# Side-chain swaps in a minibinder against ribosomal protein S17

The target, 30S ribosomal protein S17 from Hydroidolina: MSQFLGQVVGTKMQRTVKVCVNSLQLHPVILKYWNHKKIYFAHDAEEKCREGDLILIRQCRKLSKKKSYKVIDIVEAAPVQTADLKQATGISQSG

The starting binder, 84 residues long: SLEMRLIRLLNFIRGLSDLSDRTVNKIITVYRKMRRLLDEGDEERFERIFRSMMSRVENAIQKAESPEDVDFDAILQAVLRLLQ

The two are predicted to dock like this:
């Protein structure tokens, strides 16, 4: 049952948030840690999440083909400076 | 940012094994305590504890045949003691 800390990057969808999960991965061939970024869609029934929030998402039963995660809690509400979170989120697009 | 490095490491720990809710709660606690060090401007202590956590994870992974064999709960408890 997977749980991740993710940063909300989109709230345009009703009761669904787009969540950017930044992690490390160990590449098995070069034995080097790489920054890894994956986008998840999580169910937010109460629509309390805002862009920039650090939230905990948890794997649940499939709610739709692409939505297997649910927002459990807001771990850290967005600070006045969401630019740092957007900066980290944007790294995956530069690939 | 230092906060993003922390998030990446904590998610790496989560991604290496299927952790219990108790252990995930420890991850959240570590995040909040480490975040407070940054809020207080104590970046030296943040870096020391971050390096200790990274080293413990790396050592445990090197000694384990599989990430699922690593006792991440024990690692997180050790980190929480450093945060006392």
């Amino acid at each position: 049952m997977s749980q991740f800390l993710g940063q909300v990057v989109g709230t345009k969808m009703q009761r669904t948030v787009k969540v950017c999960v930044n992690s490390l991965q160990l590449h098995p061939v070069i034995l080097k840690y790489w920054n890894h970024k994956k986008i998840y869609f999580a169910h937010d029934a109460e629509e309390k999440c805002r862009e920039g929030d650090l939230i905990l998402i948890r794997q649940c039963r499939k709610l739709s083909k692409k939505k297997s995660y649910k927002v459990i809690d807001i771990v850290e509400a967005a600070p006045v400076q969401t630019a740092d979170l957007k900066q980290a989120t944007g790294i995956s697009q530069s690939g | 940012s230092l906060e993003m490095r922390l998030i990446r490491l904590l998610n790496f720990i989560r991604g290496l094994s299927d952790l219990s809710d108790r252990t995930v709660n420890k991850i959240i606690t570590v995040y909040r305590k480490m975040r407070r060090l940054l809020d207080e401007g104590d970046e030296e202590r943040f870096e020391r504890i971050f390096r200790s956590m990274m080293s413990r994870v790396e050592n445990a992974i090197q000694k384990a045949e599989s990430p699922e064999d690593v006792d991440f709960d024990a690692i997180l408890q050790a980190v929480l003691r450093l945060l006392q």

The site lay almost entirely on the target's strands. It offered nonpolar side chains (Leu5, Leu24, Leu54, Leu56, Val75), the ring of Tyr33, accessible backbone groups and a few charges, including Arg58 and Glu76. All structures and outcomes here came from computation, and none was measured.

Each step made one or more swaps in the baseline, meaning the best binder so far, and was judged against it.

## Step 1: Valine in place of Arg8

This swap decreased the binder's predicted affinity. In helix 1, Arg8 had rested against the target's Asn22, Ser23, Leu24 and Asn35, whereas the variant could not be placed reliably. Valine is short and a poor helix former, so it probably could not span that surface.

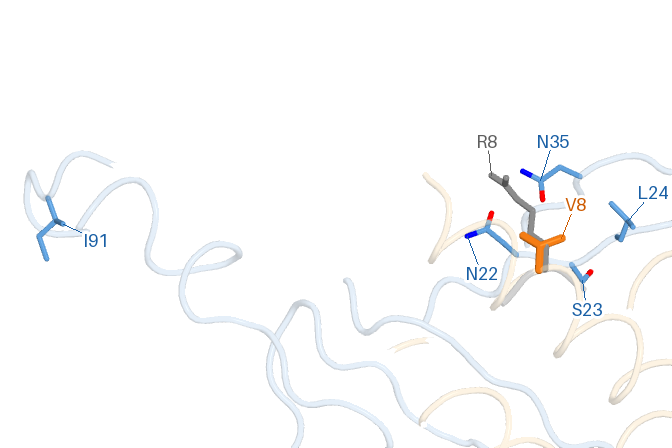
Valine (orange) in place of the binder's Arg8 (gray), with target residues including Asn22, Ser23, Leu24 and Asn35 in blue. These views use one predicted model apiece and draw its polar contacts as dashes; the text counts only contacts that most of the models share.

## Step 2: Tryptophan in place of Tyr31

Introduced into helix 2, tryptophan compromised the modelled affinity. Tyr31 had lain against the target's Leu54, Val75 and Glu76. No dependable pose emerged for the variant, though the larger ring may have fitted that patch poorly.

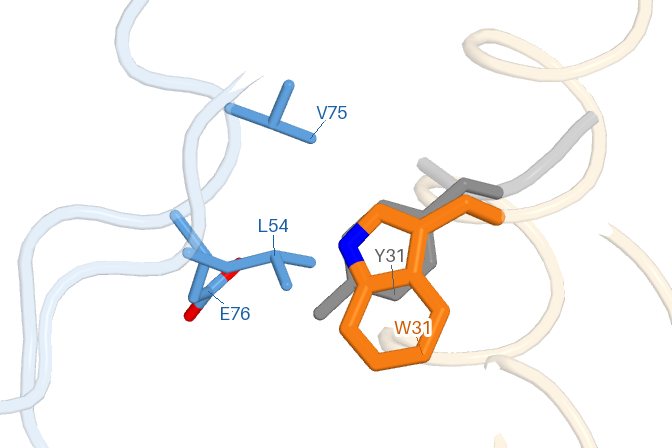
Tryptophan in place of Tyr31, beside the target's Leu54, Val75 and Glu76.

## Step 3: Isoleucine in place of Asn11

Predicted binding after this swap was weaker. Asn11, in helix 1, had hydrogen-bonded to the backbone of the target's Leu5 and Asn22 while touching Leu5 and Ser23. An isoleucine side chain cannot make those bonds, a likely reason for the loss, although the variant's placement was uncertain.

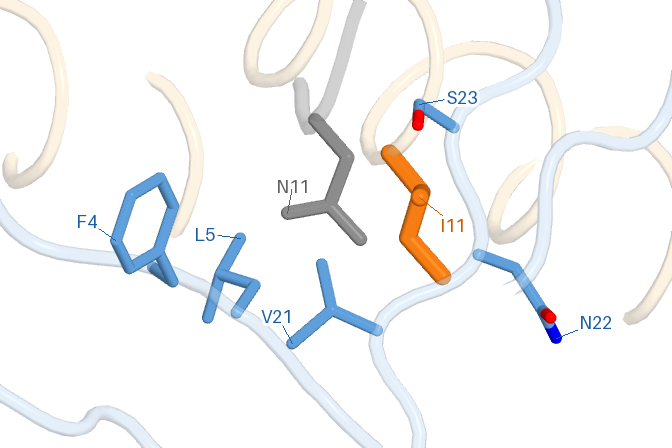
Isoleucine in place of Asn11, near the target's Leu5, Asn22 and Ser23.

## Step 4: Glutamate in place of Leu19

Against the baseline, this variant's computed affinity was far higher. Neither residue at this loop position held a steady contact with the target, and the binder's Arg14 stopped touching the target's Ser2, so the contacts did not explain the gain. Perhaps a charged side chain suited the loop better than a greasy one. The variant became the baseline.

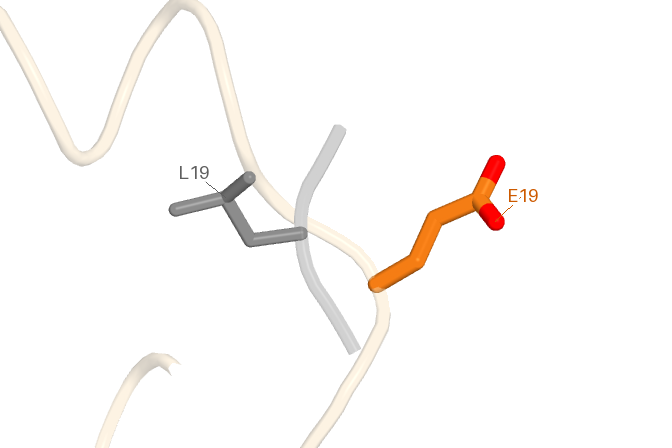
Glutamate in place of Leu19, with no target residue near enough to draw.

## Step 5: Tryptophan in place of Phe12

The effect of this helix 1 swap was to reduce predicted binding. Both rings lay against the target's Leu24 and Tyr33, and both residues hydrogen-bonded through their backbone to its Ser23. The binder's Arg8 even gained a backbone-to-backbone hydrogen bond with the target's Leu24, leaving the loss unexplained.

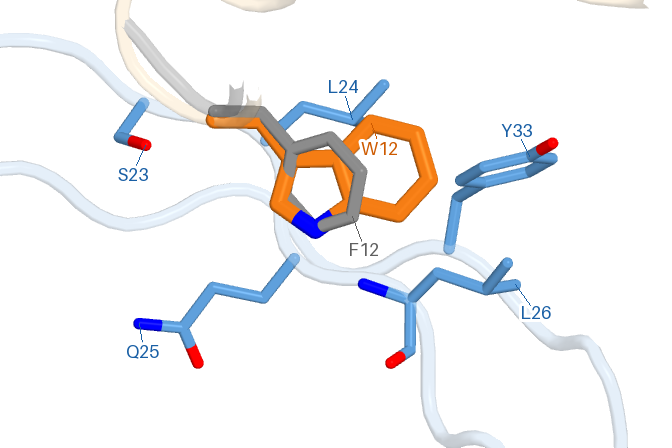
Tryptophan in place of Phe12, near the target's Ser23, Leu24 and Tyr33.

## Step 6: Methionine in place of Ile7

Within helix 1, this change sharply decreased the expected affinity. Ile7 had sat against the target's Leu54, and the variant had no trustworthy pose. Since both side chains are hydrophobic, isoleucine's compact, branched shape may have been what counted.

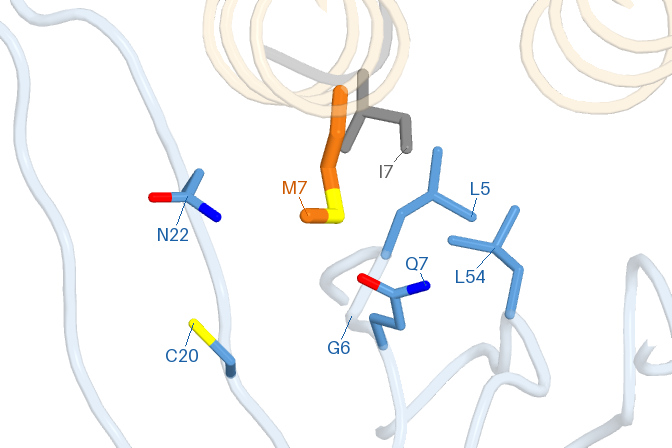
Methionine in place of Ile7, near the target's Leu5, Asn22 and Leu54.

## Step 7: Swaps at positions 3, 10, 35 and 61

Introduced together, arginine in place of Glu3, isoleucine in place of Leu10, asparagine in place of Arg35 and valine in place of Ile61 severely compromised predicted affinity. Glu3 had made no lasting contact, while Leu10, Arg35 and Ile61 had only grazed the target's Leu5, Glu76 and Tyr33, respectively.

The variant could not be placed with confidence, and such light contacts hardly explained the drop. The binder's own helices may have suffered, but no single swap could be blamed.

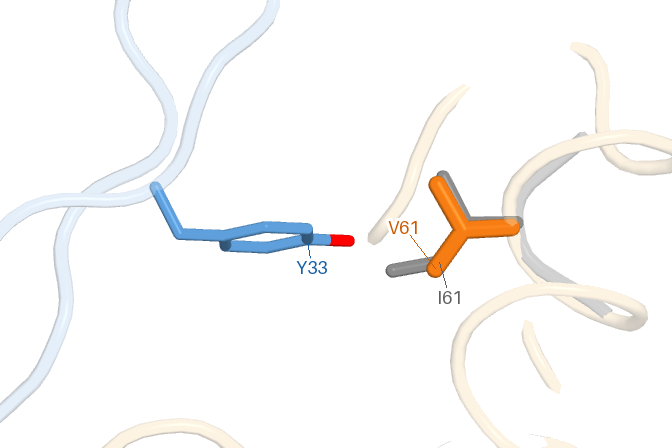
Valine in place of Ile61 beside the target's Tyr33, with the variant overlaid on the earlier pose.

## Step 8: Swaps at positions 8, 10, 11 and 58

With phenylalanine in place of Arg8, isoleucine in place of Leu10, arginine in place of Asn11 and tyrosine in place of Glu58, modelled binding was far weaker. Arg8 had covered the target around Ser23, Leu10 had brushed its Leu5, and Glu58 had reached its Tyr33 from helix 3. No reliable pose remained. Losing Asn11's bonds to the target backbone was a plausible cause, though this step did not isolate it.

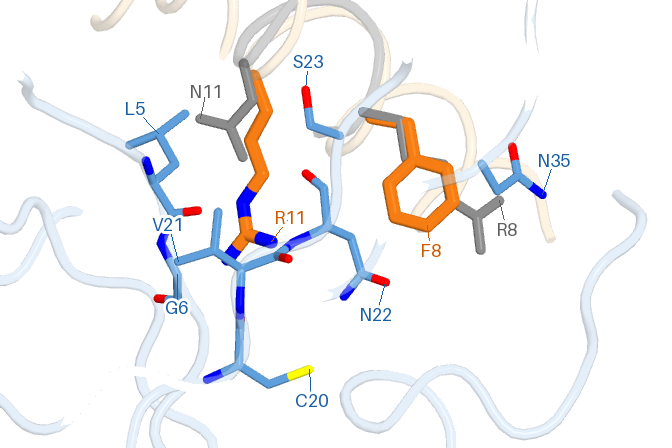
Arginine in place of Asn11 and phenylalanine in place of Arg8, overlaid on the earlier pose near the target's Leu5, Asn22, Ser23 and Asn35.

## Step 9: Tyrosine in place of Phe50

This variant's predicted affinity was higher than the baseline's. Position 50, in helix 3, had no persistent target contact with or without the added hydroxyl. Elsewhere, the binder's Arg8 gained a backbone bond with the target's Leu24, but that bond had also accompanied the loss in step 5. The benefit was presumably indirect, and Tyr50 was carried forward.

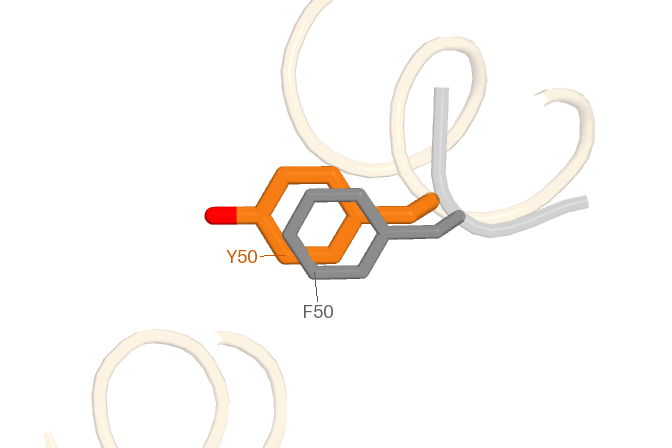
Tyrosine in place of Phe50, with no target residue within drawing range.

## Step 10: Swaps at positions 12, 14, 19 and 61

Aspartate in place of Phe12, lysine in place of Arg14, aspartate in place of Glu19 and glutamine in place of Ile61 together greatly reduced computed binding. In this baseline, Phe12 had covered the target's Leu24, Leu26 and Tyr33, Arg14 had touched its Gln3, and Glu19 had bonded to the backbone of its Met1. Ile61 had no steady partner.

The variant's pose was unresolved. Putting a small, charged residue against a hydrophobic patch looked costly, though the other swaps may have contributed.

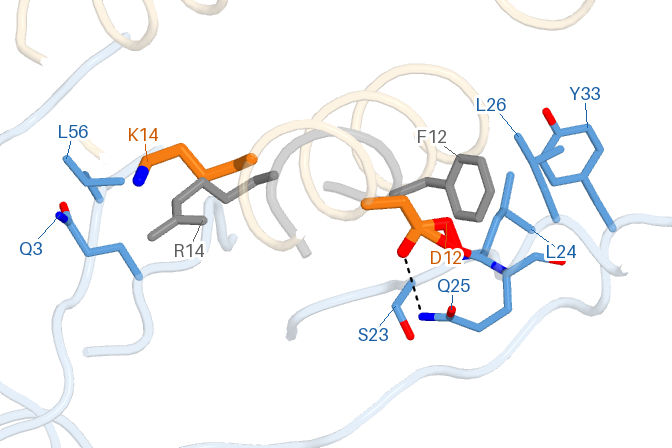
Aspartate in place of Phe12 and lysine in place of Arg14, near the target's Gln3, Leu24, Leu26 and Tyr33.

## Step 11: Tyrosine in place of Phe12

This swap did not appreciably alter predicted affinity. Tyrosine kept the backbone bond to the target's Ser23 and the contacts with Leu24 and Tyr33, but no longer met Leu26. That last contact therefore seemed dispensable, and the hydroxyl tolerable. The baseline kept Phe12.

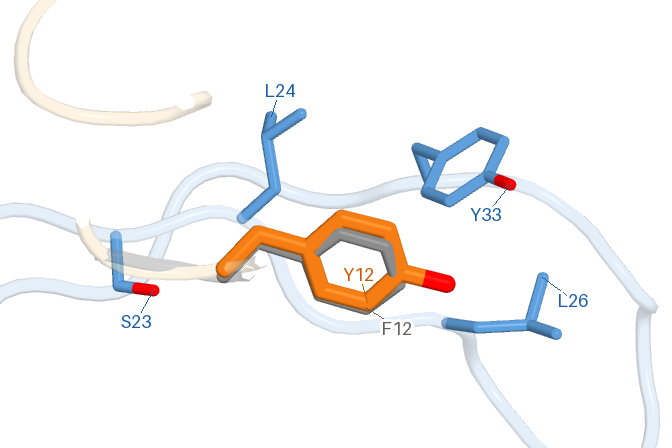
Tyrosine in place of Phe12, beside the target's Ser23, Leu24, Leu26 and Tyr33.

## Step 12: Swaps at positions 7, 8, 12 and 14

Threonine in place of Ile7, with lysine in place of each of Arg8, Phe12 and Arg14, left the expected affinity badly compromised. These helix 1 residues had touched target residues including Leu54, Asn22, Tyr33 and Gln3, respectively, and the variant found no convincing pose. Making that face less hydrophobic probably hurt, but the swaps' effects could not be separated.

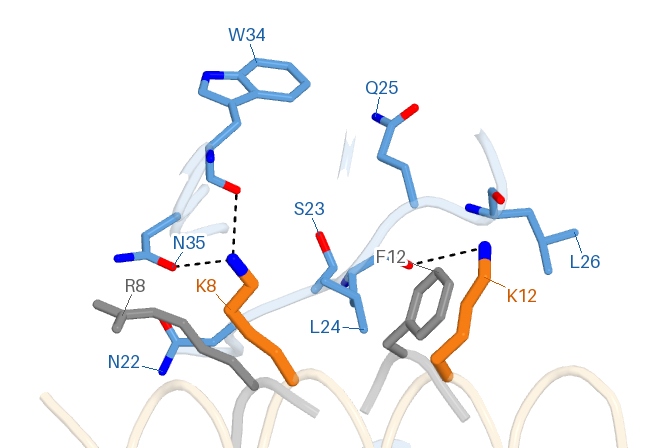
Lysine in place of both Arg8 and Phe12, near the target's Asn22, Ser23, Leu24 and Asn35.

## Step 13: Tryptophan in place of Phe12, alongside Tyr50

On the newer baseline, predicted binding after this swap was again weaker. Tryptophan held on to the target's Ser23, Leu24 and Tyr33 but lost Leu26, while the binder's Arg8 and Glu58 gained hydrogen bonds to the target's Asn35 and Tyr33, respectively. Tyrosine had lost Leu26 at no evident cost, so the contacts gave no clear explanation.

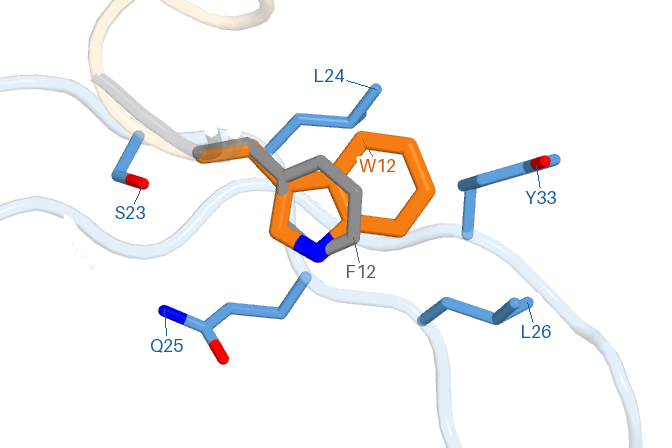
Tryptophan in place of Phe12, with the target's Ser23, Leu24, Leu26 and Tyr33.

## Step 14: Methionine in place of Arg5

Computed affinity was similar to the baseline's. Although it sat in helix 1, position 5 did not consistently engage the target with either side chain, which may be why its charge mattered little. The swap was not kept.

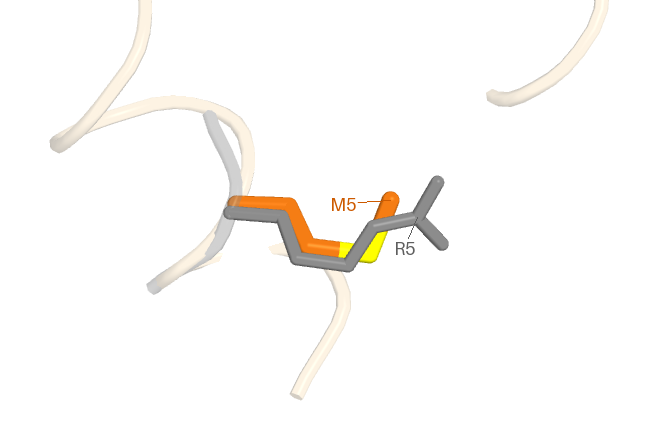
Methionine in place of Arg5, with no target residue close enough to show.

## Step 15: Arginine in place of Asn11

On its own, this swap greatly reduced predicted binding. Asn11 had nestled against the target's Phe4, Leu5 and Ser23 while bonding to the backbone of Leu5 and Asn22. The variant could not be positioned reliably. Arginine can donate hydrogen bonds, but probably could not reproduce the short amide's geometry.

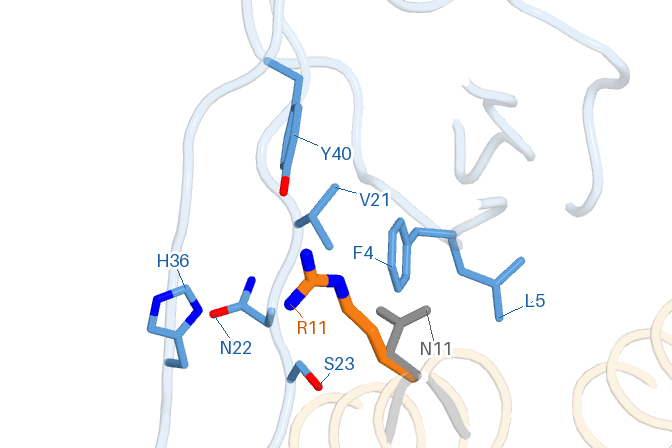
Arginine in place of Asn11, overlaid on the earlier pose near the target's Phe4, Leu5, Asn22 and Ser23.

## Step 16: Glutamine in place of Asn11

This change steeply decreased the modelled affinity and left the pose uncertain. Glutamine carries the same amide as asparagine, only one methylene farther out. Taken with isoleucine and arginine, it suggested that the target backbone at Leu5 and Asn22 required both suitable hydrogen-bonding groups and a precise reach.

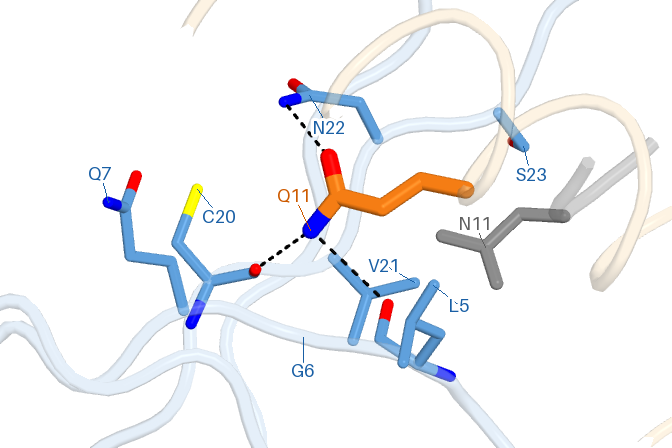
Glutamine in place of Asn11, near the target's Leu5, Asn22 and Ser23.

## Step 17: Swaps at positions 8, 12, 14 and 35

Introduced together, methionine in place of Arg8, tryptophan in place of Phe12, methionine in place of Arg14 and lysine in place of Arg35 improved predicted affinity. Met8 preserved Arg8's contacts, suggesting that a long side chain could serve there without a charge. Trp12 kept the target's Ser23, Leu24 and Tyr33 but not Leu26, and Lys35 gave up a faint contact with its Glu76.

Where Arg14 had met only the target's Gln3, Met14 also reached Phe4, Leu5 and Leu56, a nonpolar patch suited to its flexible thioether. The binder's Glu19 stopped leaning on the target's Met1, touched Ser2 and formed hydrogen bonds with Gln3.

Met14 was a plausible contributor, but no variant isolated it, and Trp12 alone had twice been unfavorable. All four swaps entered the baseline.

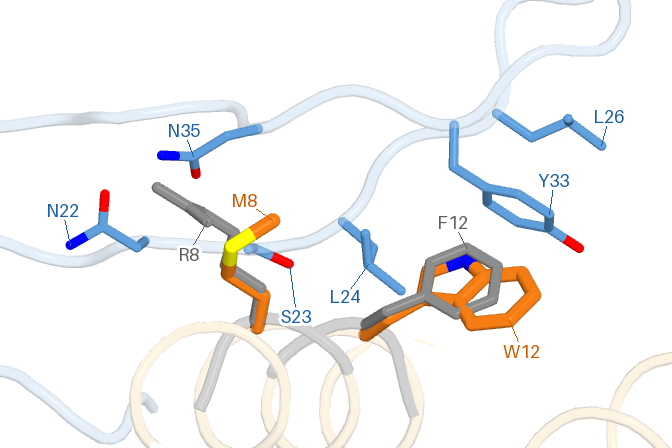
Methionine in place of Arg8 and tryptophan in place of Phe12, near the target's Asn22, Leu24, Tyr33 and Asn35.

## Step 18: Histidine in place of Leu10

Expected binding after this helix 1 swap was weaker. Both residues only skimmed the target's Leu5, but the binder's Tyr31 lost contact with the target's Glu76. The more polar ring may have unsettled packing between the binder's helices.

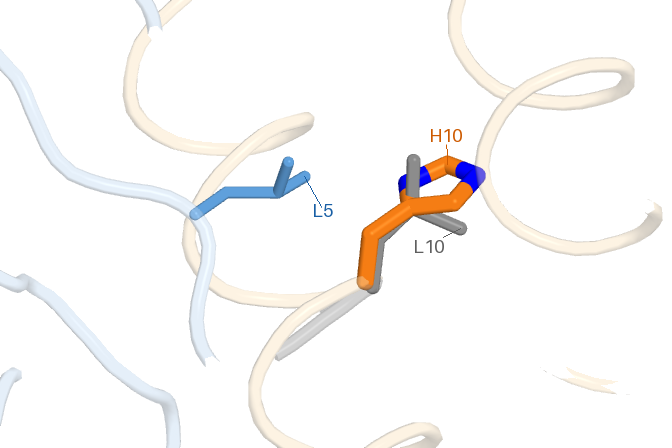
Histidine in place of Leu10, beside the target's Leu5.

## Step 19: Valine in place of Ile28

This variant's predicted affinity was about the same as the baseline's. Valine still reached the target's Val75 from helix 2, so isoleucine's extra carbon apparently added little. Ile28 stayed.

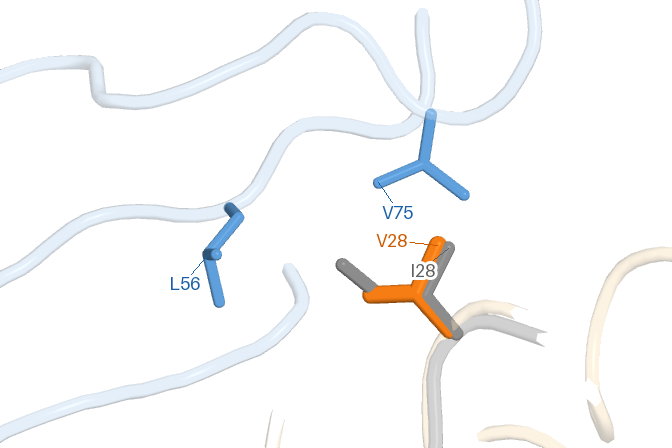
Valine in place of Ile28, near the target's Leu56 and Val75.

## The resulting design and what the target wants

The best design came from step 17: SLEMRLIMLLNWIMGLSDESDRTVNKIITVYRKMKRLLDEGDEERFERIYRSMMSRVENAIQKAESPEDVDFDAILQAVLRLLQ

It carried Met8, Trp12, Met14, Glu19, Lys35 and Tyr50. Its interface was modelled with confidence, and its predicted binding was far better than the starting design's.

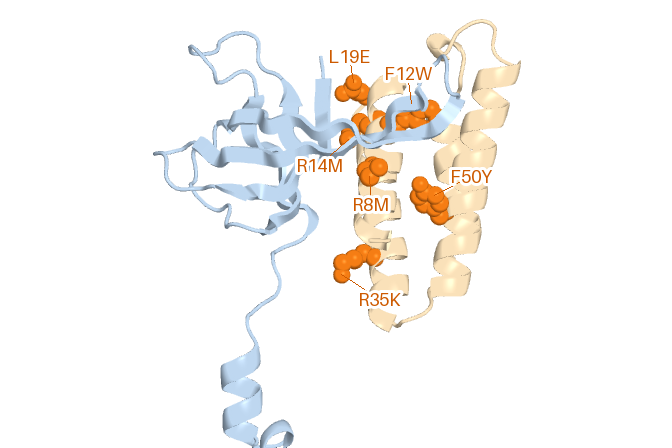
The whole final complex, with the target in pale blue, the binder in pale orange and side chains differing from the start as orange spheres.

The predictions favored a helix 1 anchored by Asn11, bonded to the target backbone at Leu5 and Asn22. Around it, they favored isoleucine at position 7 against the target's Leu54, a long side chain at 8, and an aromatic ring at 12 over the target's Leu24 and Tyr33. Phenylalanine and tyrosine served about equally there, while tryptophan came out ahead only in the combination that also brought Met14 onto the target's nonpolar patch.

On helix 2, they favored tyrosine over tryptophan at 31 and accepted isoleucine or valine at 28, both positions facing the target's Val75. The final model also paired the binder's Asp21 with the target's Arg58 in a salt bridge and set its Met54 against the target's Leu24 and Tyr33, though neither position was varied. Glu19 and Tyr50 helped without steady contacts when introduced, so positions off the main binding face deserved attention too.

The predictions argued against replacing Asn11, even with glutamine, and against methionine at 7, valine at 8 and histidine at 10. Charged residues at 12 also looked best avoided, although they were tried only alongside other swaps.